Biochemist: The target is an R3H domain-containing protein from Dothideomycetes, possibly just one domain of it. Its site spans helices, strands and loops, and the starting design is an 89-residue minibinder.

Target: MPAVVGPHNLPAIPDEKLIEALESPRDRLFVLKLEQDFIDFIKDSRENELSLPNCNTFYRMLAHRLADYYLLGHVVDNTMTGVKITRTPYCRM

Starting design: MSSSSGLSPEERERVRRLIRANHAALLKAYDVASRLLRRGKRLAAELEAAGEEEAIRRVRRRVREALAAIDEAMEEGVELDDELQELLR

Modelled complex:
């Protein structure tokens, strides 16, 4: 197996808001969807950024916390009312 | 709280089905918003490469308007979820 720095550097546990969302039948679906999008983004080096919509303040907060968990950069993007997710040197992949 | 204590087992199961359908609808709305944003950004990038500055502004405006409509729909769906959950208490 190749040496992979990212998995060894991931936070040990998600923060409390992510855990609460995963315990909610409604919110869990959003967290899992976001997680899949982040994993796909990390794996696909062809894209320099991943854009997420700001459809709800709570889900925007979850996206920021999930980005922190995966060691991804995240900033507000006002051009189309979204969040821009970017890779860091420490992200998994 | 006590106002919902009169639901039959069948009525409670129908409410649970509506709750699950509404959760799926909220996730679908988010997925639509995500794809729209991605497609809008892709189109804006193509227009930038072509030097079409006015078209970029129109695309951004239309995407923002559509996302605001989806946000409003999702807010209504969250309120509906709250109402349906209350019926089961």
């Amino acid at each position: 197996m190749p040496a992979v720095v990212g998995p060894h550097n991931l936070p040990a546990i998600p923060d409390e808001k992510l855990i609460e969302a995963l315990e909610s039948p409604r919110d869990r679906l959003f967290v899992l969807k976001l997680e899949q999008d982040f994993i796909d983004f990390i794996k696909d080096s062809r894209e320099n950024e991943l854009s997420l919509p700001n459809c709800n303040t709570f889900y925007r907060m979850l996206a920021h916390r999930l980005a922190d968990y995966y060691l991804l950069g995240h900033v507000v993007d006002n051009t189309m009312t979204g969040v821009k997710i970017t890779r860091t040197p420490y992200c998994r992949m | 709280m006590s106002s919902s204590s009169g639901l039959s087992p069948e009525e409670r199961e129908r409410v649970r089905r509506l709750i699950r359908a509404n959760h799926a609808a909220l996730l679908k709305a988010y997925d639509v918003a995500s794809r729209l944003l991605r497609r809008g950004k892709r189109l804006a990038a193509e227009l930038e490469a072509a030097g079409e500055e006015e078209a970029i502004r129109r695309v951004r405006r239309r995407v923002r308007e559509a996302l605001a409509a989806i946000d409003e729909a999702m807010e209504e769906g969250v309120e509906l979820d709250d109402e349906l959950q209350e019926l089961l208490r």

Structural biologist: Every structure and effect here is a computational prediction, assessed at the interface rather than measured. Each variant is compared with the baseline, the best design up to that point.

Biochemist: What does L26W/A33L do? In the binder's first helix, L26 rests on target R26 and F30, and A33 on target P53.

Structural biologist: It is predicted to be strongly deleterious. No reliable binding mode emerges. Both side chains grow, so crowding is plausible at either position.

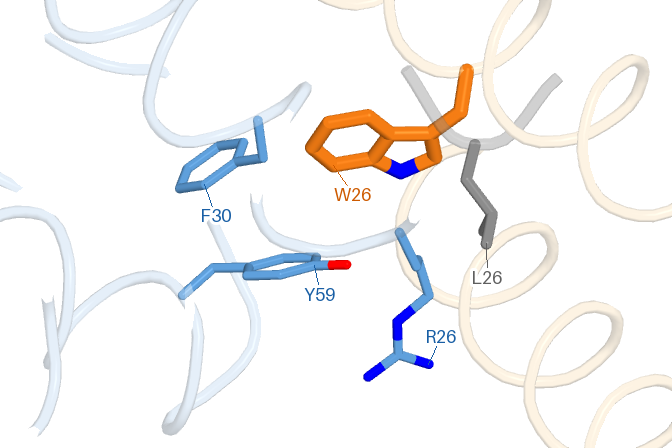
L26W near target R26, F30 and Y59, with the old side chain gray, the new one orange and target residues blue. The close-ups each come from a single predicted structure, whose polar contacts are dashed; the description keeps to bonds found in a majority of the models.

Biochemist: And L37R? That first-helix leucine nestles against target S51, L52, P53 and M80.

Structural biologist: This is a far poorer predicted binder, again without a dependable placement. The mutation stands alone, and the likely cost is putting a charge into a largely nonpolar patch.

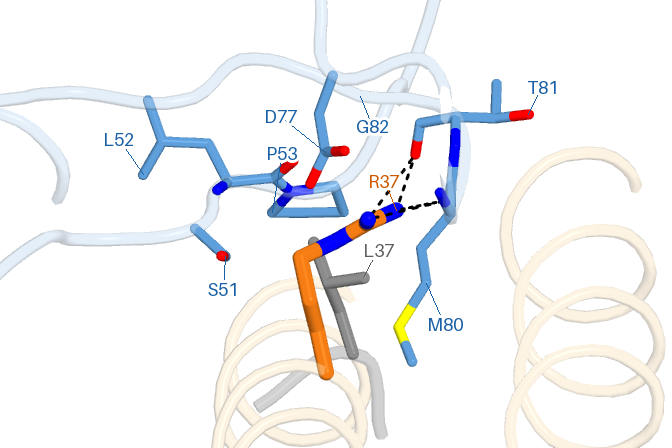
L37R beside target S51, L52, P53 and M80.

Biochemist: What about A33N/D71R? A33 meets target P53, while D71, in the second helix, touches target C55 and hydrogen-bonds to the N56 backbone.

Structural biologist: It underperforms in silico. The new residues still reach P53 and C55, but the hydrogen bond goes. Asparagine may be too polar for the proline, or arginine too bulky for that loop.

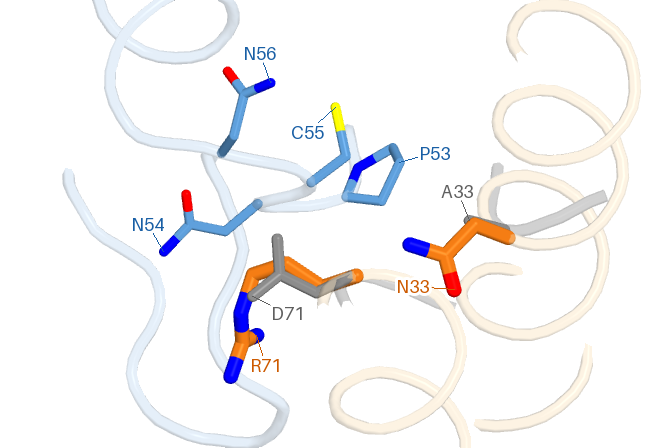
D71R and A33N with target P53, C55 and N56.

Biochemist: And D31N/D71G? D31, in the first helix, forms a salt bridge with target K33, and D71 has those loop contacts.

Structural biologist: The pair is predicted to be beneficial and becomes the baseline. Both new residues only graze the target, while binder L67 gains target T81. The contacts don't readily explain the gain, though shedding carboxylates may lower the cost of displacing water.

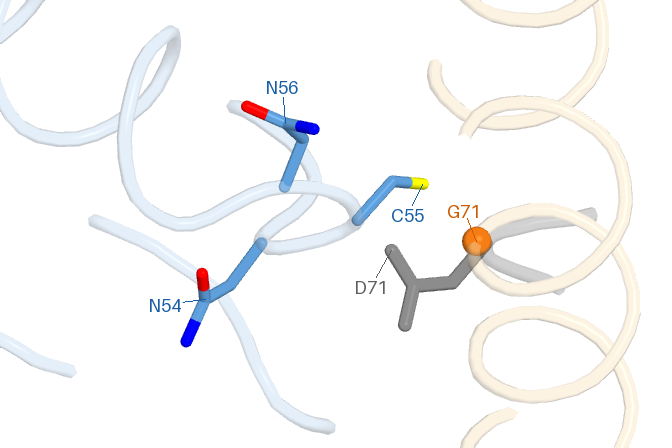
D71G near target N54, C55 and N56.

Biochemist: How does H23R/A33G fare? H23, in the first helix, lies against target P25 and R26, and A33 against target P53.

Structural biologist: It is expected to reduce affinity. The arginine loses P25 and sits by the like-charged target R26, while glycine hardly reaches P53 and may loosen the helix. Either could be responsible.

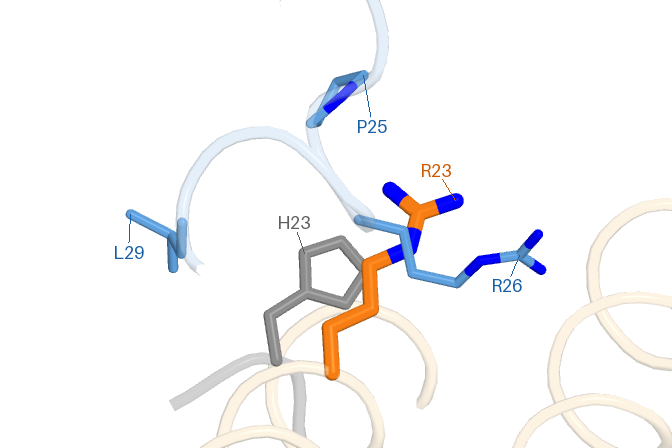
H23R beside target P25, R26 and L29.

Biochemist: And H23D/L37F, changing that histidine along with the leucine by target P53 and M80?

Structural biologist: That is a poorer predicted binder. Aspartate loses target P25 and makes no salt bridge with target R26. Phenylalanine keeps the leucine's partners and adds target G82, but binder L67 leaves target T81, perhaps displaced by the ring.

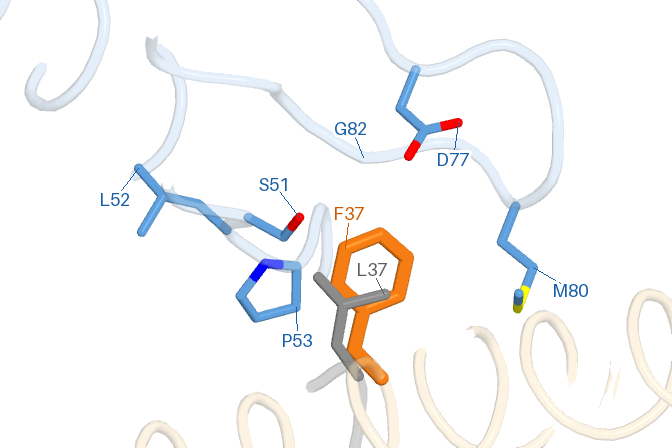
L37F among target S51, L52, P53, M80 and G82.

Biochemist: What about R60E/V78F in the second helix? R60 leans on target T79 and M80, and V78 on target R26.

Structural biologist: It outperforms in silico, so both mutations carry forward. Glutamate keeps the same partners, and phenylalanine extends to target N56 and Y59, although binder D82 loses its salt bridge to target R26. The ring may fill spare room, but the charge reversal could matter too.

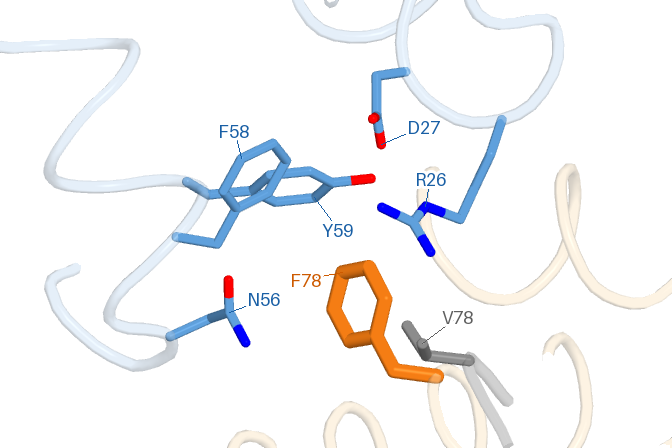
V78F near target R26, N56 and Y59.

Biochemist: And L27D/L67A? L27, in the first helix, covers target L29 and F30; L67, in the second, meets target P53 and T81.

Structural biologist: Affinity is expected to fall sharply. Aspartate forms a salt bridge with target K33 but loses F30, and alanine makes no lasting contact. The new charge pair apparently cannot repay the lost hydrophobic packing.

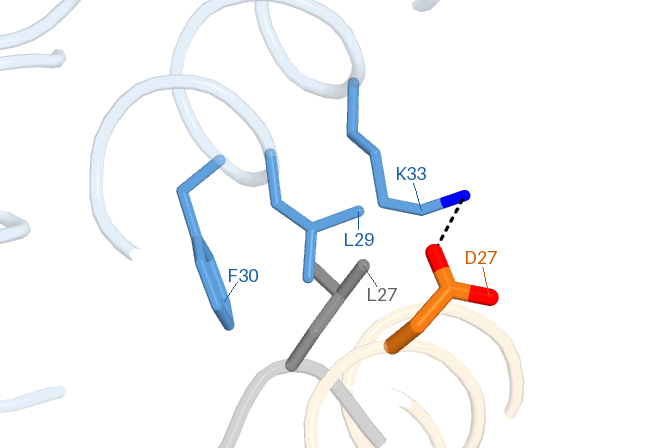
L27D beside target L29, F30 and K33.

Biochemist: What does L67M/F78A do? It changes the same L67, plus the ring against target R26, N56 and Y59.

Structural biologist: It is predicted to be neutral, and the baseline stays. Methionine keeps the leucine's partners and adds target C55, while alanine merely brushes R26. A gain may offset a loss, or the ring may matter less than its contacts suggest.

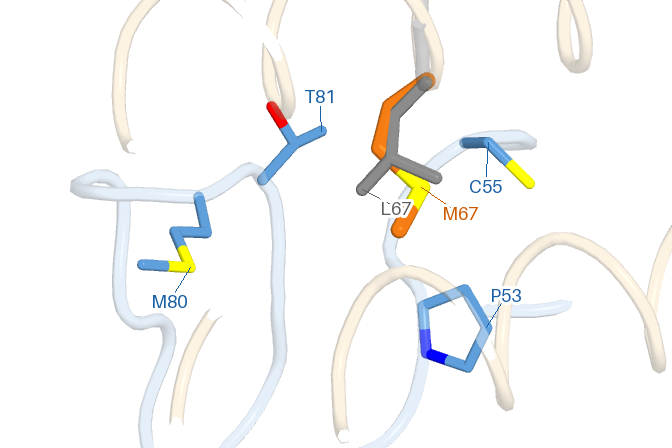
L67M with target P53, C55, M80 and T81.

Biochemist: And N31G/L37E? N31 only skims target K33, whereas L37 occupies the patch around target L52 and M80.

Structural biologist: The variant underperforms badly in silico. Glycine has no steady partner, glutamate loses L52 and M80, and binder L67 leaves target P53 and T81. As with arginine, charge at 37 is the likely problem, though glycine may contribute.

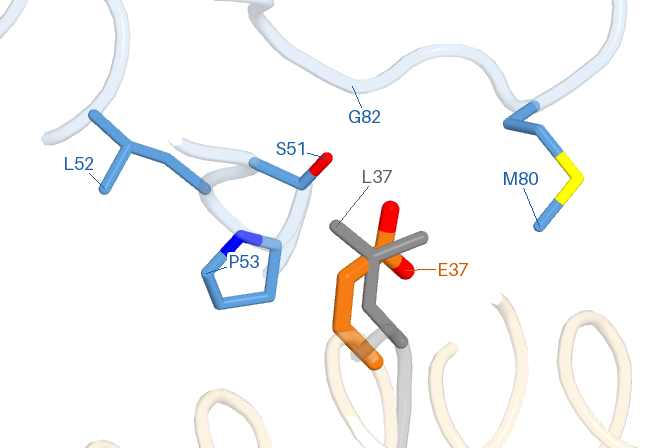
L37E beside target S51, L52, P53 and M80.

Biochemist: How about L26Y/Y30E in the first helix? L26 now touches target R26, and Y30 spans target F30, P53 and Y59.

Structural biologist: It is a much poorer predicted binder, with no trustworthy arrangement on the target. Glutamate probably suits those rings badly, and a larger residue at binder position 26 may also crowd them.

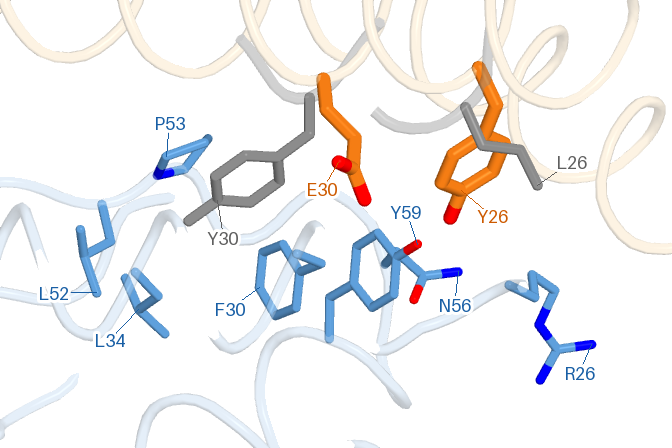
Y30E and L26Y, overlaid on the baseline pose, near target R26, F30, P53 and Y59.

Biochemist: And L37F/E60G? Both old residues contact target M80, with L37 also on the S51 to P53 stretch and E60 on T79.

Structural biologist: The prediction is strongly deleterious. The binder shifts, phenylalanine adds target T81 and G82, and glycine scarcely meets M80. Binder L67 loses T81, as it did with L37F before, so the ring may be wedging its neighbours away. Glycine could weaken the helix as well.

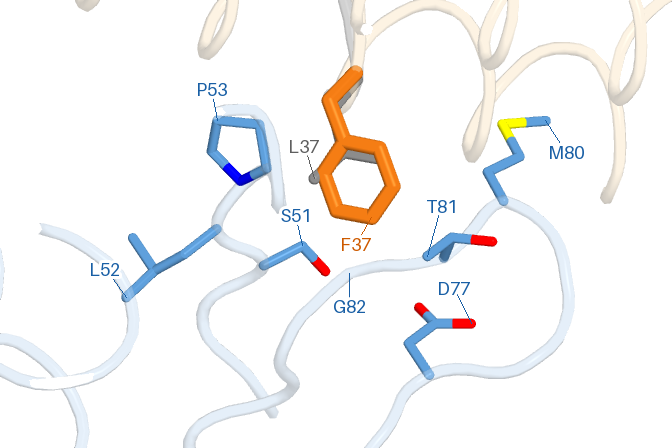
L37F among target L52, P53, M80, T81 and G82.

Biochemist: What about H23L/I70L? H23 sits on target P25 and R26, and I70, in the second helix, lightly touches target C55.

Structural biologist: It is expected to reduce affinity greatly. The complex cannot be modelled with confidence. Histidine's flat, polar ring may suit that spot better, but the contacts don't explain so large a drop.

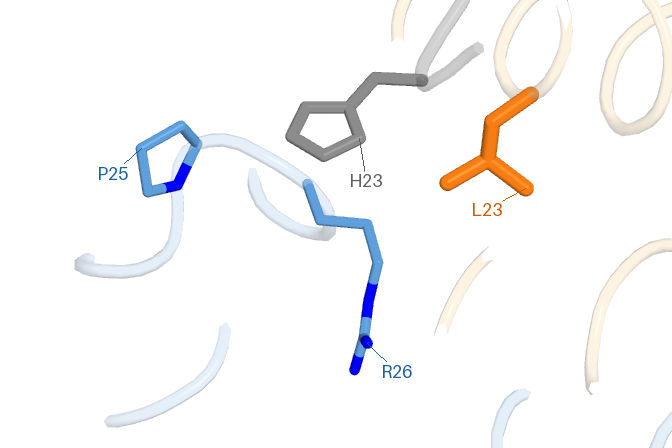
H23L, overlaid on the baseline pose, beside target P25 and R26.

Biochemist: And E60A/I70K, changing the glutamate on target T79 and M80 along with that isoleucine?

Structural biologist: This underperforms severely in silico, and its placement is uncertain. Alanine may be too short to cover M80, or lysine may disturb packing within the binder.

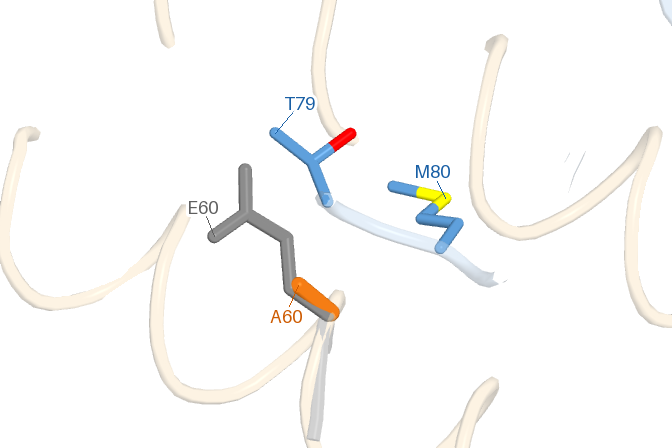
E60A, overlaid on the baseline pose, near target T79 and M80.

Biochemist: How does L27K/F78T do? L27 contacts target L29 and F30, and F78 contacts target R26, N56 and Y59.

Structural biologist: It is predicted to be highly deleterious, with no convincing docked structure. Since losing the ring was tolerated alongside L67M, suspicion falls on lysine, a charge on hydrophobic residues near target K33. Threonine, a weak helix former, isn't cleared.

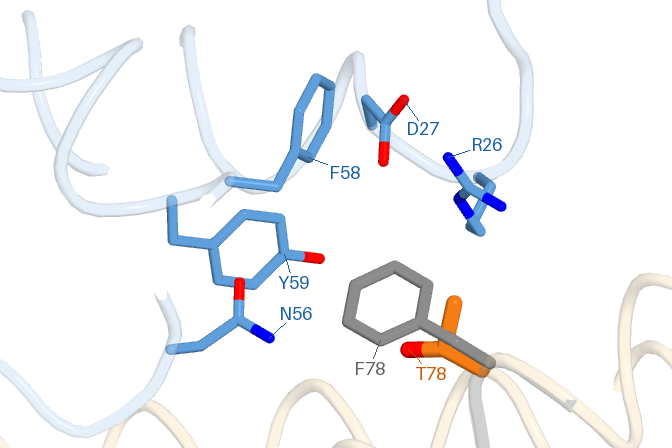
F78T, overlaid on the baseline pose, near target R26, N56 and Y59.

Biochemist: And Y30I alone, replacing the tyrosine against target F30, P53 and Y59?

Structural biologist: That is a better predicted binder and the new baseline. Isoleucine keeps those partners and adds target K33, which now also touches binder L27 and hydrogen-bonds to binder N31. A compact hydrophobic side chain seems to let the helix settle against that lysine.

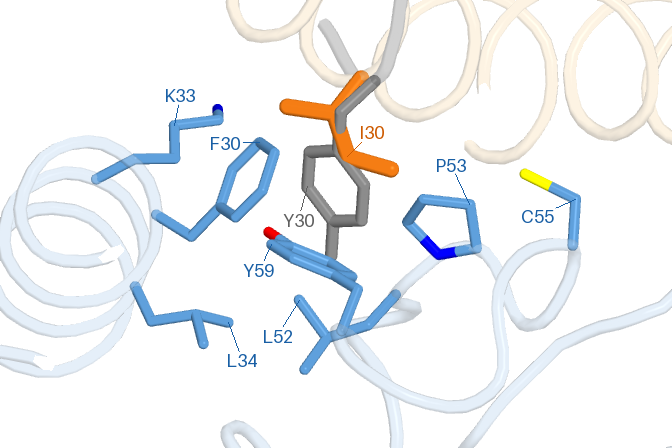
Y30I among target F30, K33, P53 and Y59.

Biochemist: What about I30W/D81E? I30 has the contacts you describe, and D81, in the second helix, makes a salt bridge with target R26.

Structural biologist: The pair is expected to reduce affinity. Tryptophan reaches target L52, but target K33 loses binder residues 27, 30 and 31. Glutamate touches R26 without the salt bridge. Excess bulk and the lost charge pair are both plausible causes.

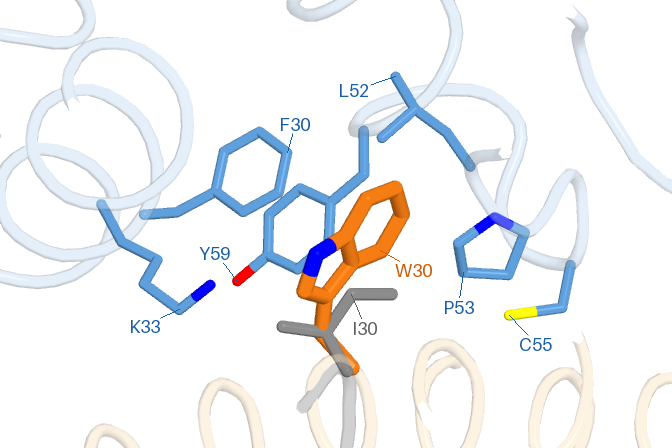
I30W with target F30, K33, L52, P53 and Y59.

Biochemist: And S34F/G71D? S34, in the first helix, abuts target P53, and G71 just grazes target C55.

Structural biologist: It is a far poorer predicted binder. Phenylalanine adds target L50 and L52, and aspartate hydrogen-bonds to target N56, so the contacts don't account for it. The ring may strain the fit, or the restored carboxylate may be costly to bury.

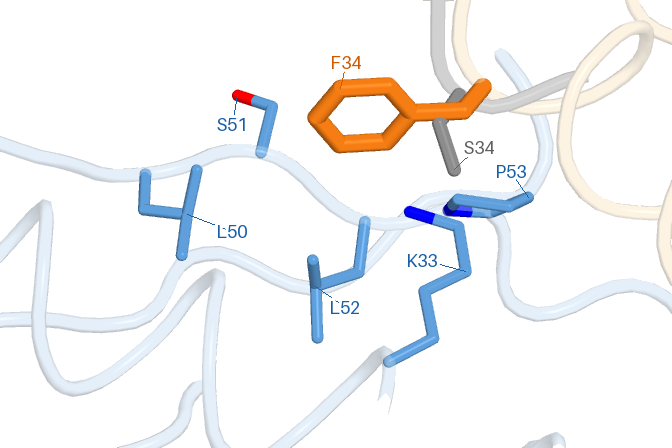
S34F near target L50, L52 and P53.

Biochemist: Which design comes out best overall?

Structural biologist: The one carrying Y30I/D31N/R60E/D71G/V78F. It far outperforms the start in silico, with a confidently predicted interface.

Its sequence: MSSSSGLSPEERERVRRLIRANHAALLKAINVASRLLRRGKRLAAELEAAGEEEAIRRVERRVREALAAIGEAMEEGFELDDELQELLR

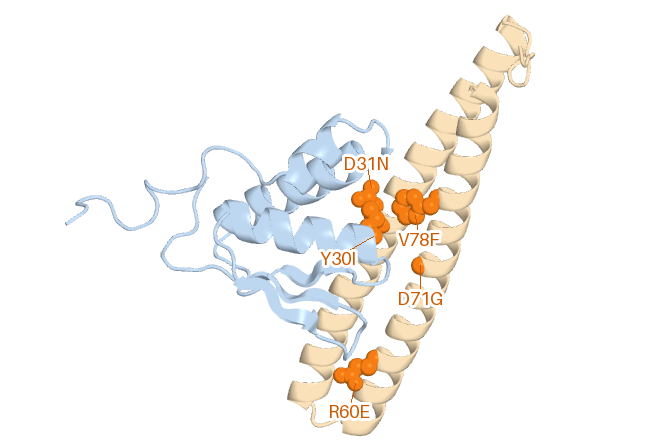
The whole final complex, with the target pale blue, the binder pale orange and side chains that differ from the start as orange spheres.

Biochemist: So what does this target want from a binder?

Structural biologist: The predictions favor medium-sized hydrophobic side chains at the centre: binder L37 against target L52, P53 and M80, and binder I30 against target F30, K33, P53 and Y59. These have the clearest evidence, from single mutations.

Paired mutations suggest the rest. On the binder, they favor leucines at 26 and 27 near target F30 and L29, leucine or methionine at 67 by target T81, and small residues, A33 and S34, over target P53. Binder H23 and D81 suit target R26, N31 suits target K33, and E60 reaches target M80. Glycine at 71 and isoleucine at 70 are worth keeping, while the ring at 78 may be optional.

The predictions disfavor charges at binder positions 27, 30 and 37, and large rings at 26, 30, 34 and 37. An added contact or salt bridge seems a poor trade when it disturbs the surrounding hydrophobic packing.